Designing a minibinder against a lytic transglycosylase domain

The target is a lytic transglycosylase domain-containing protein from a Chloroflexota bacterium.

Target sequence: MIVAATPPAPAPKPIAPPAFTPPPPGSGGDGLAAIYAVFGNSPGLSWALRVANCESHYNPLAVNRSSGASGLFQFMPATWNANFPGQNIWDPYAQARGALVFYNAGRQSAWTCK

The binder starts as a 76-residue minibinder with this sequence: QMSLREEYRQMHEALRSSSSPRDRRAAEVMRREYLAAGGDDSPRSFERAARKASEALGLPYFASGDSPPADDDLPQ

The site consists largely of target loops, including the stretch from H57 to S67 and another around N88 and W90. The binder meets it mainly with its first helix, its third helix and the long loop that follows. All structures and binding effects here are model predictions, and experiments might show otherwise. Each candidate carries one or more binder mutations and is compared with the template, the best design up to that point.

How does E47->Y stack up against the starting template in predicted binding? It comes out ahead. On the binder's third helix, glutamate rests against target R65 alone, whereas tyrosine covers both R65 and V63. Its broad ring probably suits the valine and the hydrocarbon stem of the arginine. The binder also shifts, and its E7 gains a hydrogen bond to target W90. Y47 joins the template.

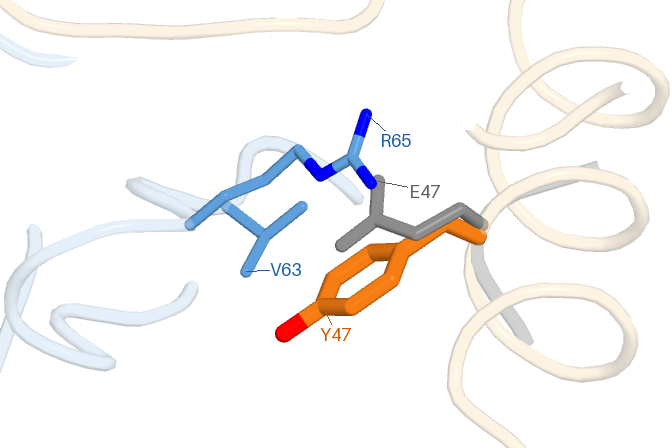
E47->Y beside target V63 and R65, with the old side chain gray, the new one orange and target residues blue. Each close-up shows one of several predicted models, with close polar atoms joined by dashes; the text counts only contacts that most of the models share.

Is D66->Q tolerated without loss of predicted affinity? Yes, with affinity about unchanged. Both side chains lie against target N64 from the binder's long loop, so this contact does not appear to need a negative charge. The template keeps D66.

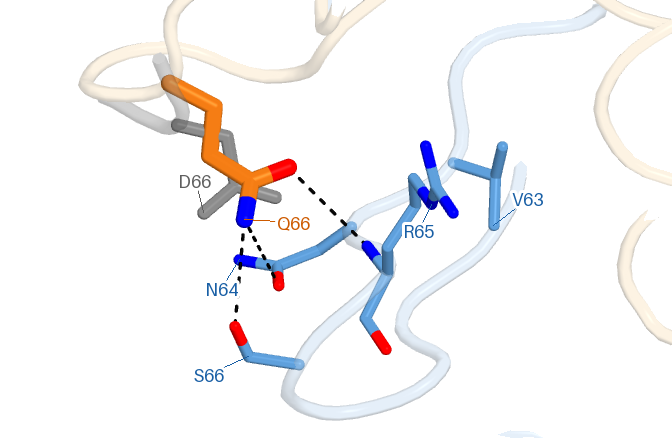
D66->Q with target V63, N64, R65 and S66.

Are E7->R, M11->L, Y47->F and D66->S together expected to make the binder engage more strongly? No, far less strongly, and the candidate has no reliable placement on the target. In the template, E7 hydrogen-bonds to target W90, M11 lies against L61 and W90, Y47 covers V63 and R65, and D66 touches N64. With so much altered, no single mutation can be blamed.

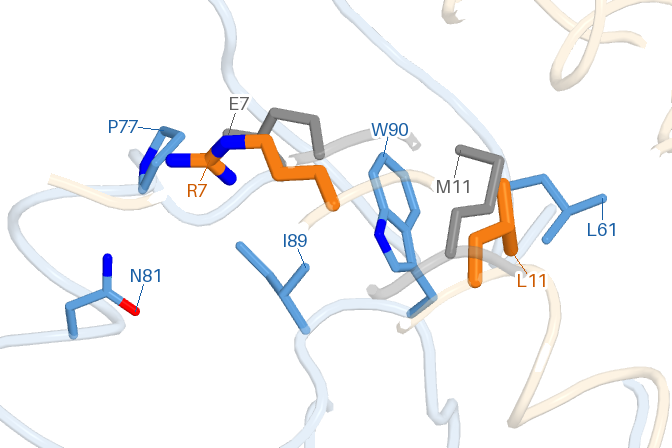
E7->R and M11->L with target L61, P77, N81, I89 and W90.

In what direction, if any, do S54->P, L59->F, A63->S and S64->R move predicted binding? Sharply downward, leaving the binder's position uncertain. The original S54 and L59 meet target N59, A63 touches Q74, and S64 pairs its backbone with that of E55. Proline may distort the third helix while removing serine's hydrogen bond, though the other mutations could matter as much.

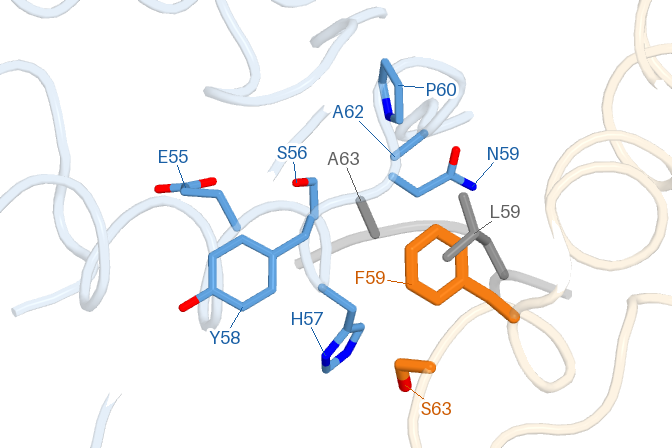
L59->F and A63->S, laid onto the template's pose, near target E55, H57 and N59.

Where does Q10->M stand against the template in modelled binding? Roughly level. This first-helix position keeps its backbone hydrogen bond to target N88, and methionine adds packing there, while binder E7 loses its backbone bond to W90. The gain and loss may cancel, and Q10 stays.

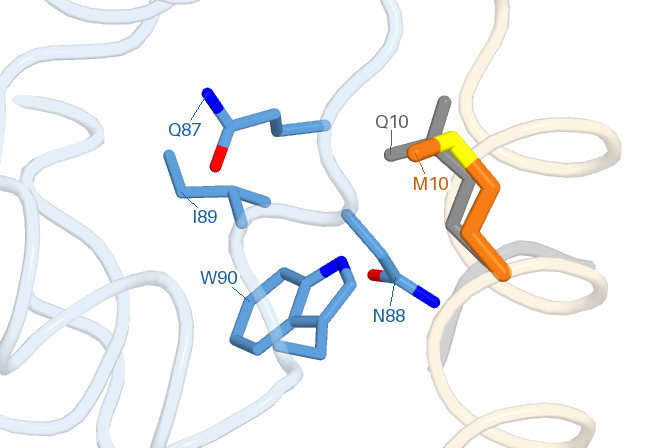
Q10->M with target Q87, N88, I89 and W90.

Can the binder take R22->Q and Y47->E without losing predicted affinity? No, affinity falls. Position 22, on the second helix, only grazes the target either way. Glutamate at 47 forms a salt bridge with target R65 but gives up V63, and the binder shifts, bringing its M30 against target L61. Since this reverses the earlier gain, the likely lesson is that charge pairing does not replace tyrosine's coverage.

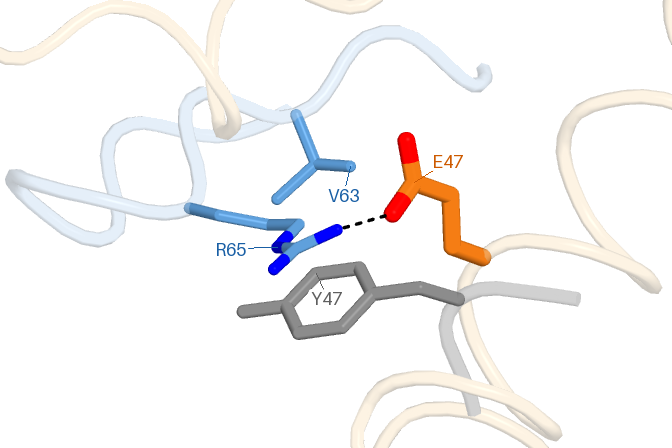
Y47->E with target V63 and R65.

Will S18->R and P60->H give stronger engagement in the model? No, it is about as strong. In the loop after the first helix, serine only brushes target D30, while arginine forms a salt bridge with it and lies against G29 and P92. Histidine at 60 keeps proline's contact with target H57 and its backbone bond to N59. The added contacts bring no evident benefit, perhaps because water competes for exposed charges, and neither mutation is kept.

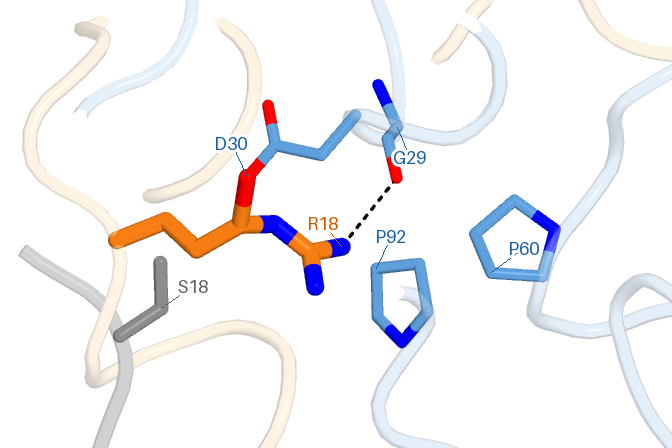
S18->R with target G29, D30, P60 and P92.

Which way, if any, do E7->Q, L57->A, P60->L and D71->F move computed binding? Steeply downward, with no dependable bound arrangement. In the template, E7 bonds to target W90, L57 on the third helix rests on L61, P60 meets H57 and N59, and D71 has no lasting partner. Shrinking L57 may weaken the hydrophobic cover over target L61, but that effect is not isolated.

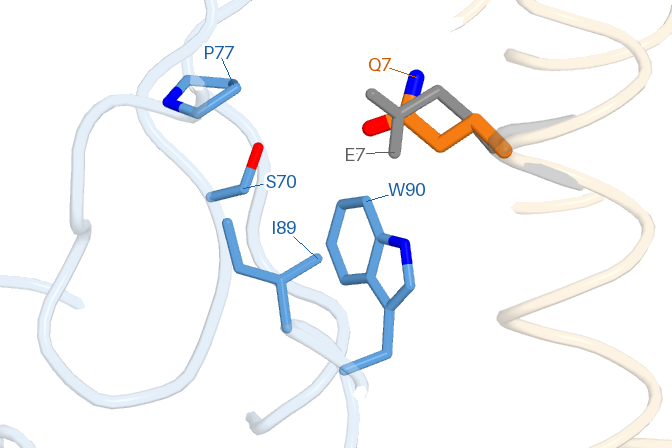
E7->Q, laid onto the template's pose, with target S70, P77, I89 and W90.

How does a candidate with Q10->M, R22->N, F62->M and A63->Y compare in predicted binding? It is about even with the template. M10 again adds packing on target N88 as binder E7 loses its backbone bond to W90. Position 62 trades target V63 and R65 for A62, position 63 leaves Q74, and position 22 drops its faint touch on G29. These loop contacts seem replaceable, though the candidate earns no place in the template.

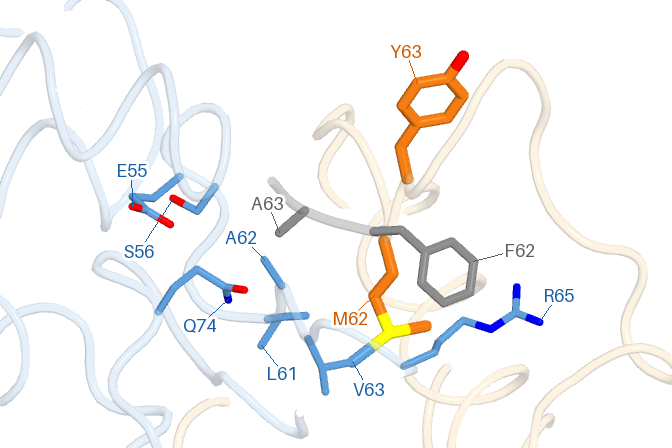
F62->M and A63->Y near target A62, V63, R65 and Q74.

Are L15->Y and Y61->D tolerated without a drop in predicted affinity? No, the drop is large, and the model cannot place the binder with confidence. Binder L15 sits on target L61 from the first helix, while binder Y61 only skims N59 and V63. A bulkier tyrosine may crowd the leucine pairing, or aspartate may sit poorly near valine. The two explanations cannot be separated.

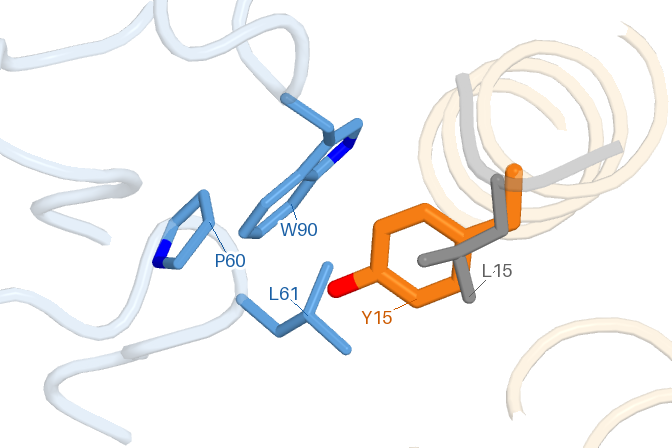
L15->Y, laid onto the template's pose, with target P60, L61 and W90.

Is F46->M expected to let the binder engage more strongly? No, less strongly. Phenylalanine on the third helix lies against target W90, and methionine finds no steady partner. Binder Y47 also loses target V63 and R65, and E7 loses its backbone bond to W90. New backbone bonds from binder Y61 and A63 to target V63 do not make up the difference. The rigid ring probably both fits the tryptophan and holds neighboring contacts in place.

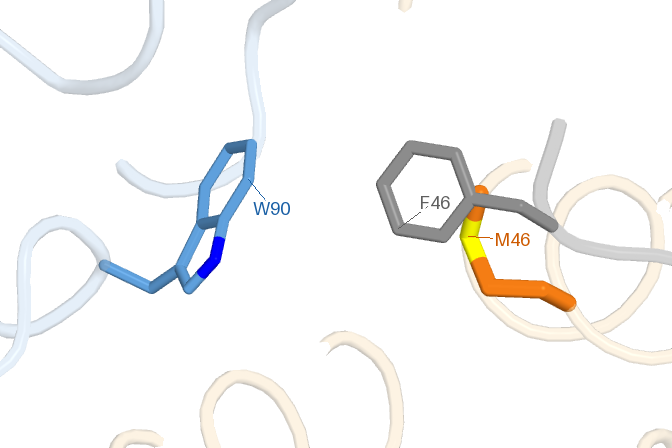
F46->M with target W90.

In what direction, if any, does F62->L move predicted binding? It stays about where it is. Phenylalanine in the long loop rests on target V63 and R65, while leucine makes only glancing contact with H57, V63 and N64. An aromatic ring seems dispensable here, unlike at 46. The template is unchanged.

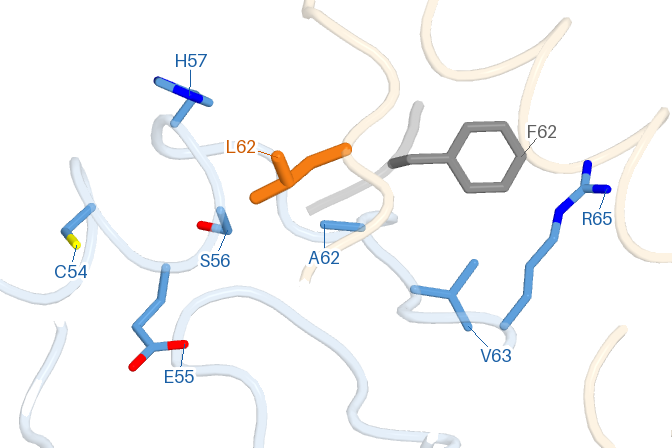
F62->L near target H57, V63 and R65.

How do D66->S and D71->E stack up against the template in modelled binding? Roughly level. Serine gives up aspartate's contact with target N64, and neither acid at 71 settles against the target. This suggests that D66->S alone does not account for the earlier collapse that included it. Neither mutation is carried forward.

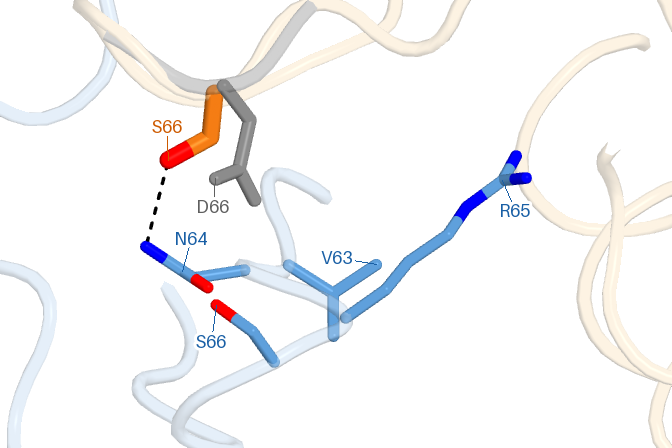
D66->S with target V63, N64, R65 and S66.

Does predicted affinity hold up under E7->T and Y47->D? No, much of it is lost. Threonine touches target W90 without glutamate's hydrogen bonds, and aspartate forms a salt bridge with R65 but abandons V63. As the binder shifts, its L4 reaches R65, its F46 moves from W90 to V63 and R65, and its Q10 loses the backbone bond to N88. An acid at 47 again accompanies a decline, although threonine may share the responsibility.

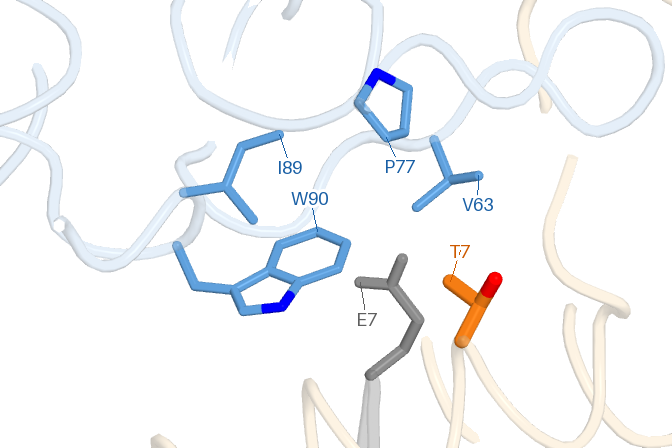
E7->T with target V63, P77, I89 and W90.

Will D71->S strengthen engagement in the model? No, it remains about the same. Neither residue makes lasting contact from this spot near the binder's end, so its charge probably matters little. Binder F46 picks up target V63 without evident benefit, and D71 stays.

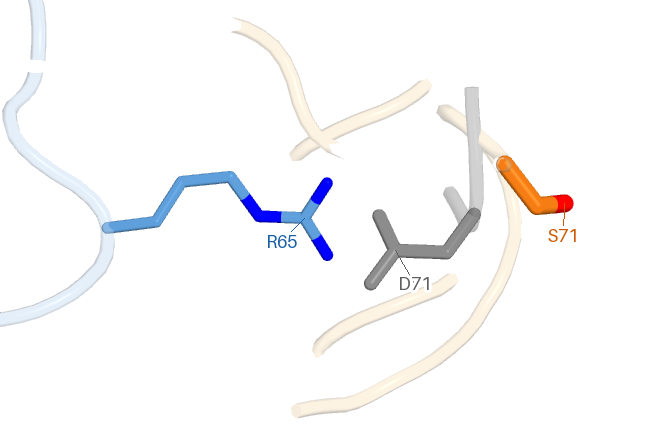
D71->S with target R65.

Which way, if any, do E7->N and P60->N move computed binding? Upward. Asparagine at 7 only grazes target W90, where glutamate makes hydrogen bonds. Asparagine at 60 preserves the contact with target H57 and the backbone bond to N59. The contacts do not explain the gain, and neither mutation can be credited alone. Both enter the template.

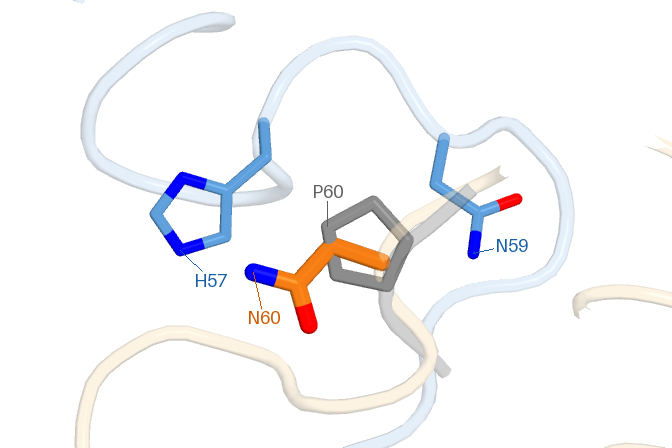
P60->N with target H57 and N59.

Where does a candidate with Y61->P, F62->N, S67->D and P69->L stand in predicted binding? Ahead of the template. All four lie in the long loop. Positions 61 and 62 touch the target only lightly before and after, 67 loses a backbone bond to target R65, and 69 stops resting on that arginine. The binder shifts, and proline at 61 might favor a useful loop shape, but the contacts offer no clear explanation. All four are carried forward.

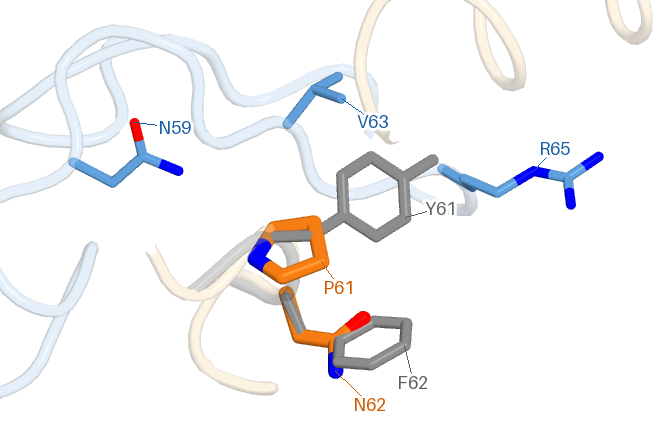
Y61->P and F62->N with target N59, V63 and R65.

Are F46->M and Y47->F tolerated without loss of predicted affinity? No, the loss is large. Methionine again fails to hold target W90, and phenylalanine at 47 keeps V63 but exchanges R65 for G68. The binder shifts, its N7 and A14 lose contacts with W90, and its Q10 loses the backbone bond to N88. Binder N7 now bonds to N88 and M2 touches target G86, without rescuing the result. F46->M is harmful alone, so the cost of removing tyrosine's hydroxyl remains uncertain.

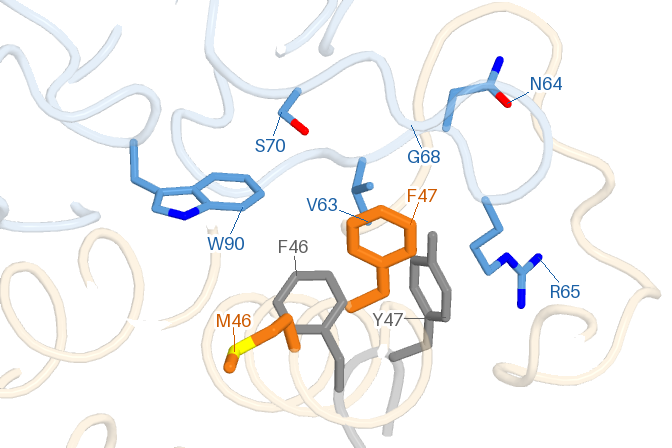
F46->M and Y47->F near target V63, R65, G68 and W90.

The best design overall carries E7->N, E47->Y, P60->N, Y61->P, F62->N, S67->D and P69->L. It is predicted to bind far better than the start, with a confidently modelled interface.

Final sequence: QMSLRENYRQMHEALRSSSSPRDRRAAEVMRREYLAAGGDDSPRSFYRAARKASEALGLNPNASGDDPLADDDLPQ

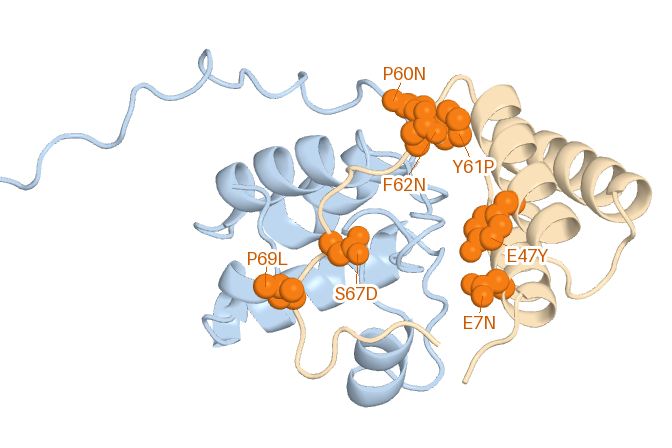
The final complex, with the target pale blue, the binder pale orange and side chains that differ from the start as orange spheres.

What does this target want from a binder? The predictions favor an aromatic pair on the third helix, with F46 against target W90 and Y47 across V63 and R65. These positions have the clearest evidence from single mutations. The best design also retains hydrophobic M11, A14 and L15 over target L61 and W90, though their individual contributions are not isolated.

Polar contacts surround that patch. In the final model, binder N7 and Q10 make backbone hydrogen bonds to target W90 and N88, respectively, binder S54 and N60 bond to target N59, and binder S64 pairs with the backbone of target E55. Asparagines at 7 and 60 are favored as a pair, and the mutations at 61, 62, 67 and 69 as a group. Binder positions 10, 62, 66 and 71 tolerate the single substitutions tried.

The predictions argue against methionine at 46, against an acid at 47 even when it forms a salt bridge, and for caution in changing several interface residues together. Above all, they favor keeping target W90, L61, V63 and R65 covered by well-fitting nonpolar and aromatic side chains.